# Mutating a minibinder against [ribosomal protein bS18]-alanine N-acetyltransferase

The target is [ribosomal protein bS18]-alanine N-acetyltransferase from Erysipelotrichaceae.

Target sequence: MILREMKLDDLDAVLEIENEAFSDHWPRTAYEYEISENEFSTAFVAVDGEQIVGAAVSYLIFDDAQIATIAVRKSHQGQGIGSLMMDKIVQDADAAGCSTLSLEVRISNTPAIKLYEKYGFINVNIRKGYYADGEDAYLMIKPLGGQTAWVD

Starting binder sequence: HEESDEEREERREKRKEQQLKVFDMQRKLKIAMRPGKAEAIEEVVDDLKEMVEEDPDAGKEAVERLISFVKAWGDHDRIMGILRNFLGK

A model of the two together, with the target as the first chain:
Amino acid sequence: MILREMKLDDLDAVLEIENEAFSDHWPRTAYEYEISENEFSTAFVAVDGEQIVGAAVSYLIFDDAQIATIAVRKSHQGQGIGSLMMDKIVQDADAAGCSTLSLEVRISNTPAIKLYEKYGFINVNIRKGYYADGEDAYLMIKPLGGQTAWVD
Amino acid sequence: HEESDEEREERREKRKEQQLKVFDMQRKLKIAMRPGKAEAIEEVVDDLKEMVEEDPDAGKEAVERLISFVKAWGDHDRIMGILRNFLGK
């Protein structure tokens, strides 16, 4: 299992994962934009042998990081792939000196919320009607870059 | 002519604020591209007017980024027309 840069040739597989995971689908052209044009963007895939089994896009905007999208192929869920991708996003944000990492998640997506809570994300706000079907999102934020000085 | 440390920090913070504002406008545009939600564009237009008045070069850059975003996410004719008007002609 390895993580590597997302390439345009990956997009058929990435869109399969997108269509399985979300009702508000990213179009192919949105992924193309993130790969080729958005200088703040990191797009990557999780690969098992030659099969793409996960996809994510994150942003590093000066000292603020954001998770734009993250998904695991349904057939490969429950194998720690989501955690592997999250570990990379957190490591990249820490290495860049970011002070926060944020994301939005459907208030109904309990499995995702629990995963994010395990990674130290805290619900800080609700974005009303954020999704196309009118569902609200939690805005969740993980503090980064702090030393353990408040522990000592 | 050499930029002071204070001037450098102020310029960095201004660029950060401008880029975060562009991301916020992108979020609002995704809403405005939904059926029946076109009125959400008004807040984006107000934000762009303010940015263009305060810093015309940053405002032009912002509009160009928003056009690329709209093309990527939906290529919405009315919103594209509004955005292109900020570039003139």

Nothing here is measured; all structures and outcomes are computed predictions.

## F23M and R27Y

In the binder's first helix, F23 rests against target F40, Y59 and I61, while R27 touches target Y130 and the like-charged R127. With F23M and R27Y, predicted affinity is severely compromised.

The mutant cannot be placed reliably on the target, and either mutation could be responsible. The starting design remains the parent, the best design so far, from which the next mutant is made.

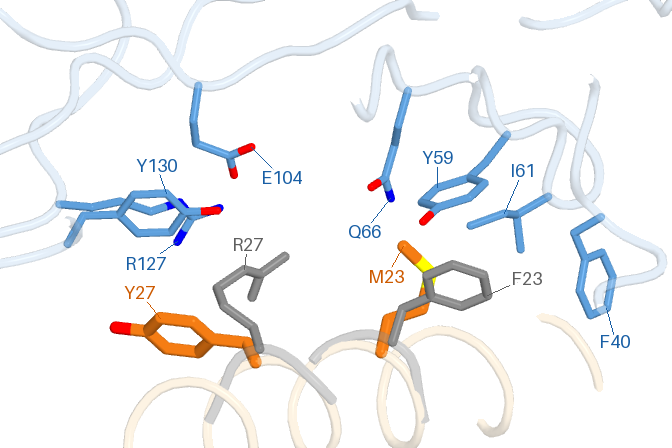
F23M and R27Y overlaid on the parent's pose, with old side chains gray, new ones orange, and target residues including F40, Y59, I61 and R127 blue. Dashes in these pictures mark polar contacts in a single prediction; some don't hold up in repeat predictions, and the text doesn't count them.

## F23N and S68L

Binder F23 becomes asparagine, and S68, which touches target Y33 from the third helix, becomes leucine. This mutant's modelled affinity is far lower than the parent's.

No dependable binding geometry emerges. A small amide probably suits the hydrophobic patch poorly, although S68L may contribute.

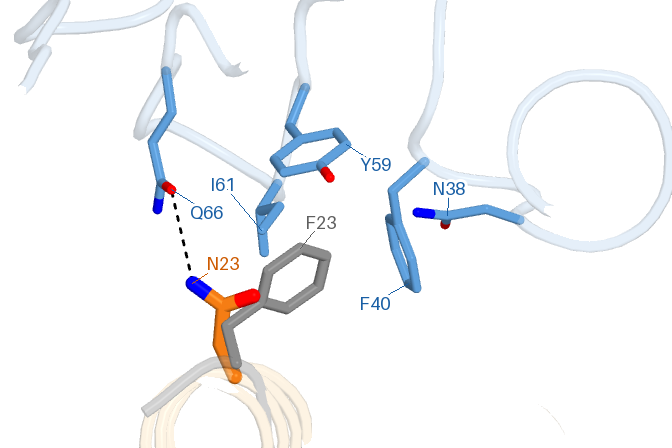
F23N with target N38, F40, Y59 and I61.

## W73Y

Binder W73, in the third helix, lies against target W26, P27 and A30. The computed verdict on W73Y is an improved binder, which becomes the parent.

Tyrosine keeps target W26 and A30, trades P27 for Y33, and hydrogen-bonds to E34, while binder S68 loses its contact with Y33. The gain plausibly comes from a ring that still packs while offering a hydroxyl to the carboxylate.

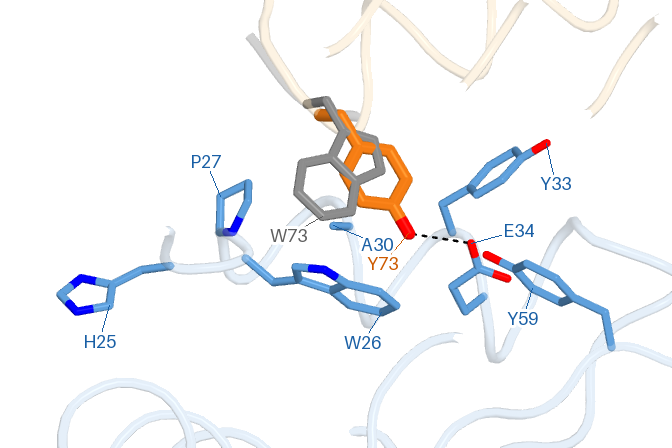
W73Y with target W26, P27, A30, Y33 and E34.

## F23W and Y73M

Tryptophan enlarges binder F23 beside target F40, Y59 and I61, and methionine replaces Y73, the partner of target E34. Expected affinity drops sharply relative to the parent.

The mutant's placement is uncertain. The larger ring may fit badly, and methionine lacks tyrosine's ring and hydroxyl, but these effects cannot be separated.

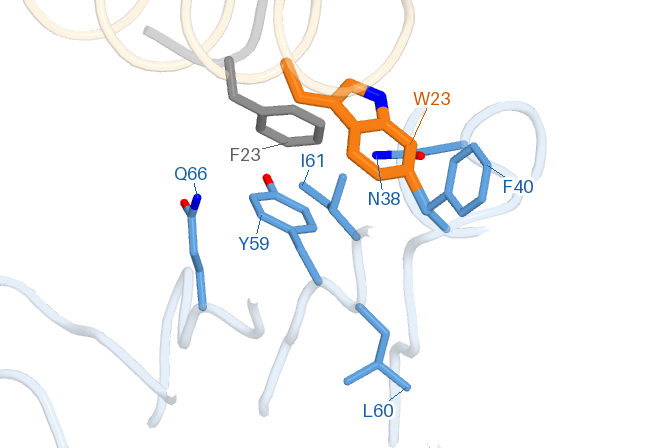
F23W with target F40, Y59 and I61.

## F23I and A72L

Binder F23 becomes isoleucine and A72 becomes leucine. A72, in the third helix, touches target Y33 and hydrogen-bonds through its backbone to T29 and A30. Predicted affinity is heavily compromised.

No trustworthy complex results. Leucine may obstruct the close backbone approach, or branched isoleucine may substitute poorly for a flat ring.

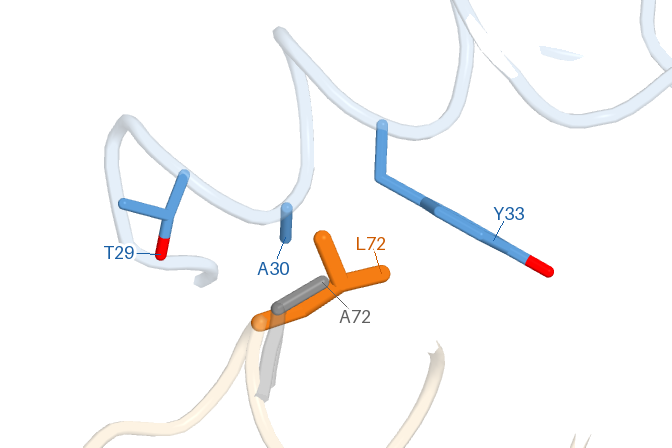
A72L overlaid on the parent's pose, with target T29, A30 and Y33.

## D24E

Binder D24, in the first helix, has no lasting contact with the target. The D24E mutant's modelled affinity is similar to the parent's, and it is not kept.

The longer acid forms a salt bridge with target R127, while binder R27 gains a hydrogen bond to target Q66 and leaves Y130. These changes may offset one another.

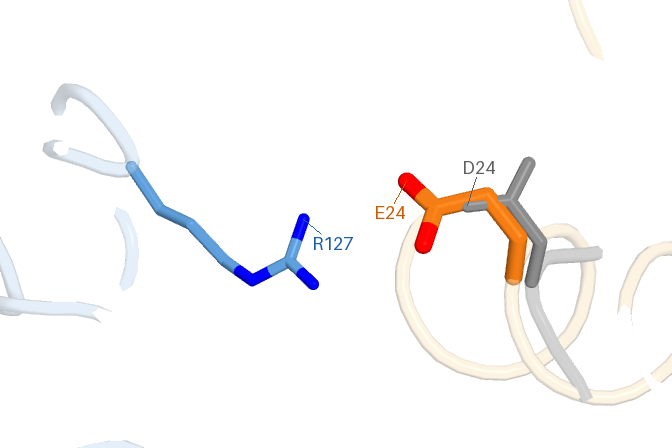
D24E with target R127.

## R12W and D75N

Binder R12, in the first helix, leans on target F62, whereas the binder's loop residue D75 has no regular partner. For R12W with D75N, the predicted verdict is an improved binder, and both mutations carry forward.

W12 contacts target F62 and D63, while N75 remains unengaged. Binder R15 and R65 also settle against target F62 and F40, respectively. The broad indole is the likelier contributor, but neither mutation is tested alone.

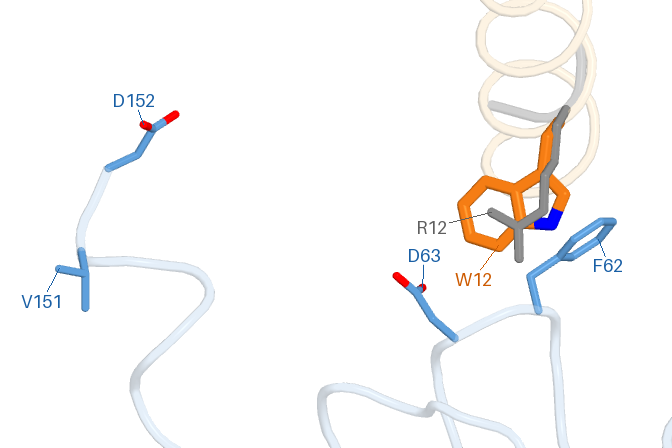
R12W with target F62 and D63.

## R34Y and Y73P

Binder R34, in a loop, hydrogen-bonds to the backbone of target G129, Y130 and Y131. Binder Y73 contacts target W26, A30 and E34. With R34Y and Y73P, computed affinity falls steeply relative to the parent.

The binding mode is unresolved. Tyrosine cannot reproduce arginine's array of hydrogen-bond donors, and proline may distort the third helix; either could explain the loss.

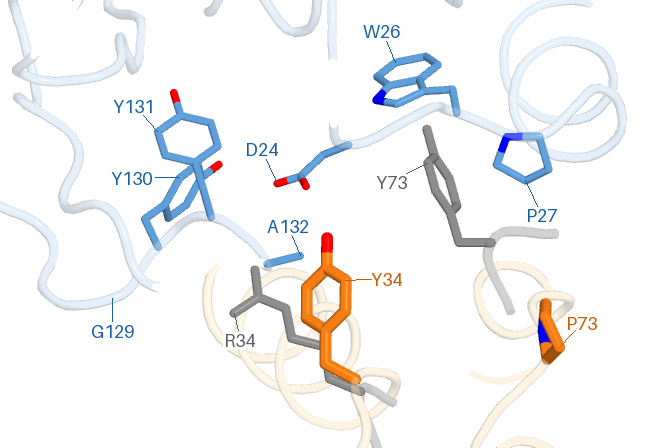
R34Y and Y73P overlaid on the parent's pose, with target W26, P27 and G129 through A132.

## F23Y and K71R

F23Y adds a hydroxyl to the binder ring facing target F40, Y59 and I61. K71R replaces a third-helix lysine that grazes target T29. Predicted affinity is greatly compromised.

Y23 hydrogen-bonds to target N38 and keeps Y59 and I61 but loses F40, while R71 only brushes target T29 and E37. The new bond may not repay the lost aromatic packing, though K71R cannot be excluded.

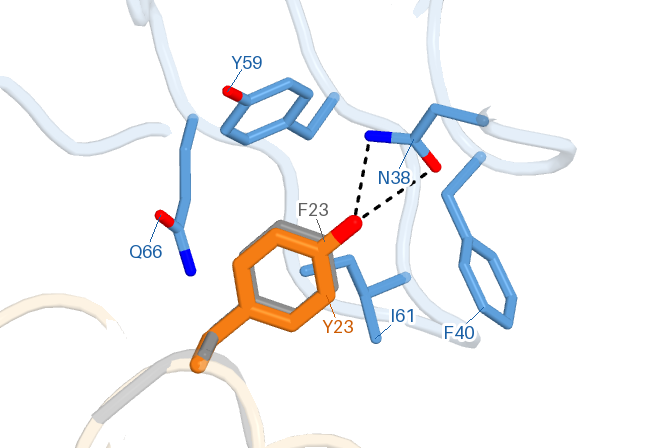
F23Y with target N38, F40, Y59 and I61.

## Q19E and F23L

Binder Q19, against target F40 and F62, becomes glutamate, and F23, one helical turn along, becomes leucine. Modelled affinity is far lower than the parent's.

E19 keeps both neighbours, but L23 merely skims target I61 and Q66. Binder K16 also loses packing with target D63, and L20 with target I61 and D64. Leucine probably underfills the site, and a charge beside aromatic rings may add to the cost.

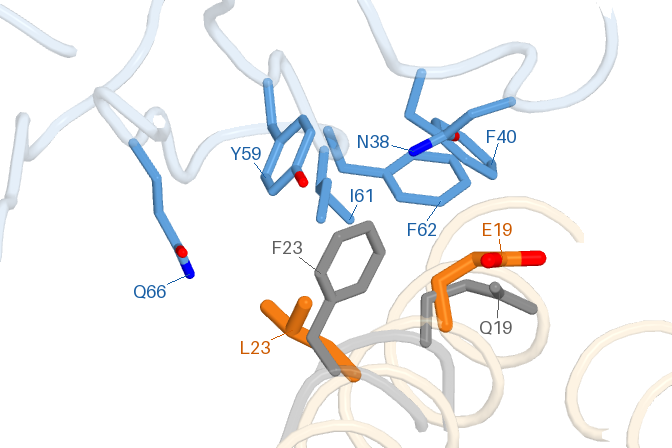
F23L and Q19E with target F40, Y59, I61 and F62.

## K16R and Q19M

In the first helix, binder K16 touches target F62 and forms a salt bridge with D63, while Q19 meets target F40 and F62. The computed verdict on K16R with Q19M is an improved binder, and it becomes the parent.

Both residues keep their partners. Binder R65 exchanges target F40 for a salt bridge with E39, and binder Y73 picks up target Y33. Methionine plausibly suits the phenyl rings better than an amide does, and arginine may pair better with the acid, but their shares are unknown.

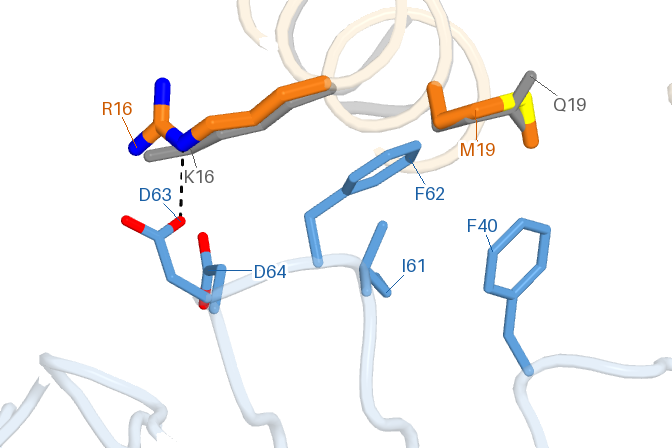
K16R and Q19M with target F40, F62 and D63.

## R65Y and A72G

In the third helix, binder R65 pairs with target E39, and A72 sits against target T29, A30 and Y33. With R65Y and A72G, expected affinity is greatly decreased relative to the parent.

No convincing arrangement appears. Tyrosine removes the salt bridge's positive charge, while glycine removes a methyl group and may loosen the helix.

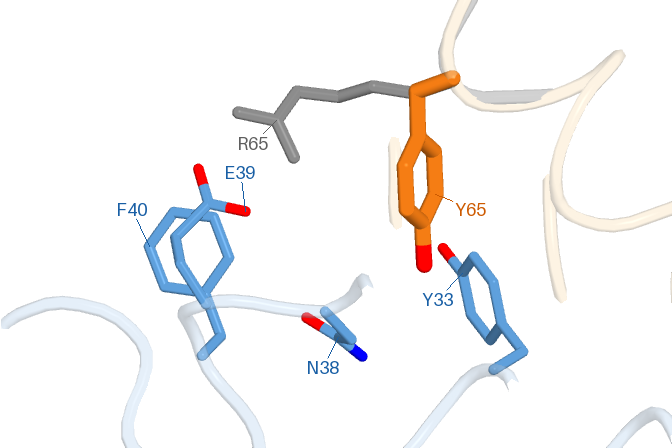
R65Y overlaid on the parent's pose, with target Y33, E39 and F40.

## W12Y

Binder W12 covers target F62 and D63. With W12Y, predicted affinity is essentially unaltered, and the parent keeps tryptophan.

Tyrosine contacts only target F62, suggesting that either ring serves and that the D63 contact adds little here.

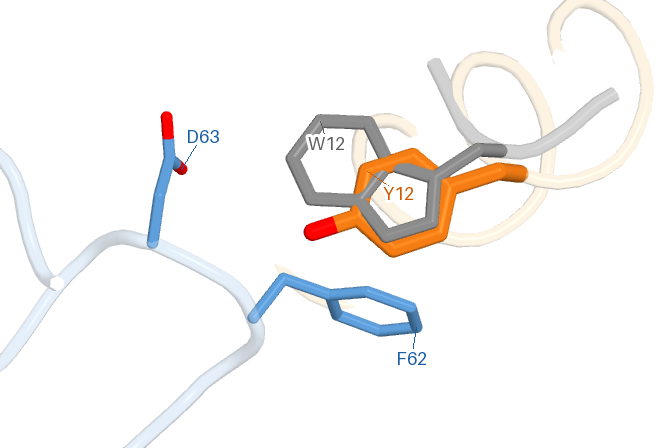
W12Y with target F62 and D63.

## F23Q and R65Y

Glutamine replaces binder F23 at target F40, Y59 and I61, and tyrosine replaces R65 opposite target E39. Modelled affinity is much lower than the parent's.

The mutant has no reliable placement. Loss of the hydrophobic ring, the charge pair, or both may be the cause.

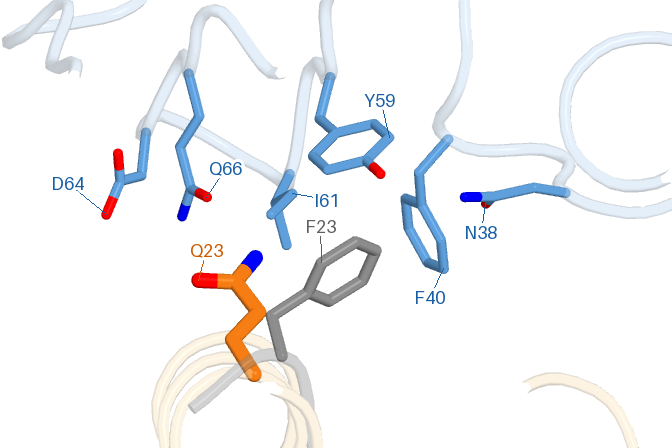
F23Q overlaid on the parent's pose, with target F40, Y59 and I61.

## R27D

Binder R27 touches target Y130 and the similarly charged R127; R27D reverses its charge. The predicted verdict is a severely impaired binder.

No well-defined complex is available to explain why. Since this mutation stands alone, arginine's reach and packing, or its charge, apparently outweigh any repulsion.

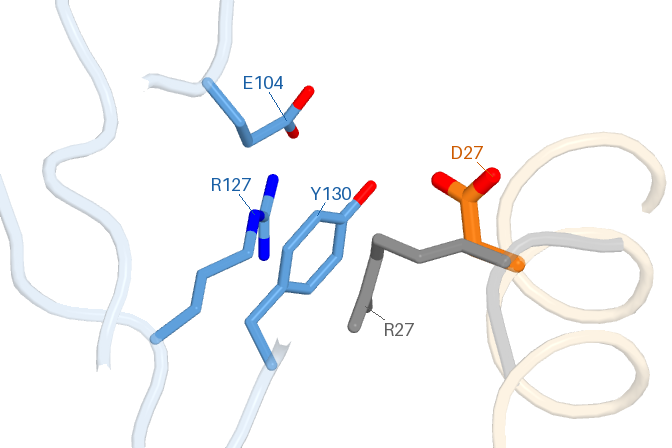
R27D overlaid on the parent's pose, with target E104, R127 and Y130.

## R16E and K30I

Binder R16 contacts target F62 and pairs with D63, while K30, further along the first helix, grazes target W26. With R16E and K30I, computed affinity decreases relative to the parent.

E16 keeps the packing but places negative charge near target D63 and D64. I30 has no persistent partner, and binder R27 gains contact with target E104. Replacing a salt bridge with repulsion is the likely cost, although K30I may share it.

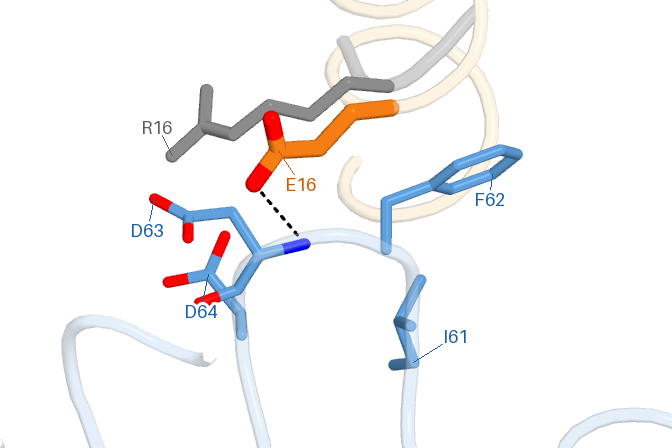
R16E with target F62, D63 and D64.

## L20V and K30L

In the first helix, binder L20 rests on target I61 and D64, and K30 lightly meets target W26. With L20V and K30L, predicted affinity is compromised.

V20 scarcely reaches its neighbours, and L30 makes no stable contact. Binder R16 and R27 lose packing with target D63 and R127, respectively. Valine may be too short, but both mutants lacking K30 decline, so that lysine could also matter.

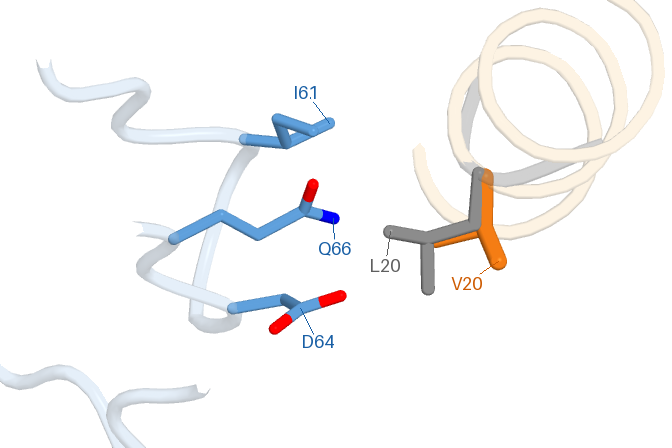
L20V with target I61, D64 and Q66.

## The resulting design and the target's preferences

The best design carries R12W, K16R, Q19M, W73Y and D75N. It is predicted to bind far better than the start, with a confidently modelled interface.

Final binder sequence: HEESDEEREERWEKRREQMLKVFDMQRKLKIAMRPGKAEAIEEVVDDLKEMVEEDPDAGKEAVERLISFVKAYGNHDRIMGILRNFLGK

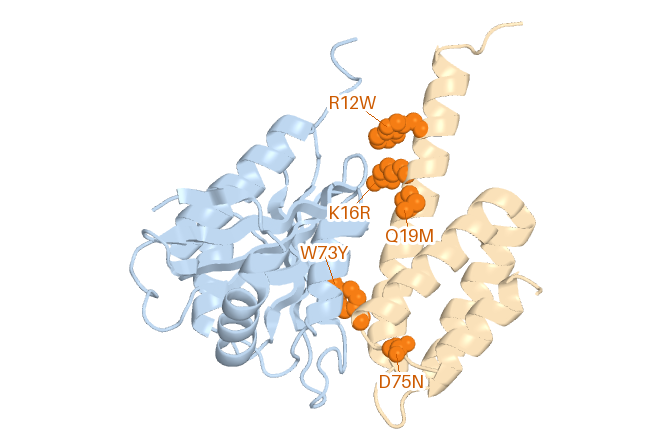
The final complex, with the target pale blue, the binder pale orange, and side chains that differ from the start as orange spheres.

Along the binder's first helix, the predictions favor a hydrophobic face against target F40, Y59, I61 and F62: tryptophan or tyrosine at 12, methionine at 19, leucine at 20 and phenylalanine at 23. Every tested replacement of F23 fares far worse, though each comes with another mutation. Arginine is favored at 16, opposite target D63, and at 27, despite nearby target R127.

Elsewhere, the predictions favor keeping binder R34 against the target's G129 to Y131 backbone, R65 near target E39, and a small alanine at 72. Tyrosine at 73, reaching target E34, is the only improvement traced to a single mutation. The models argue against acids at 16 or 27 and, less certainly because the mutations are paired, against shortening L20, replacing K30, or putting glycine at 72 or proline at 73.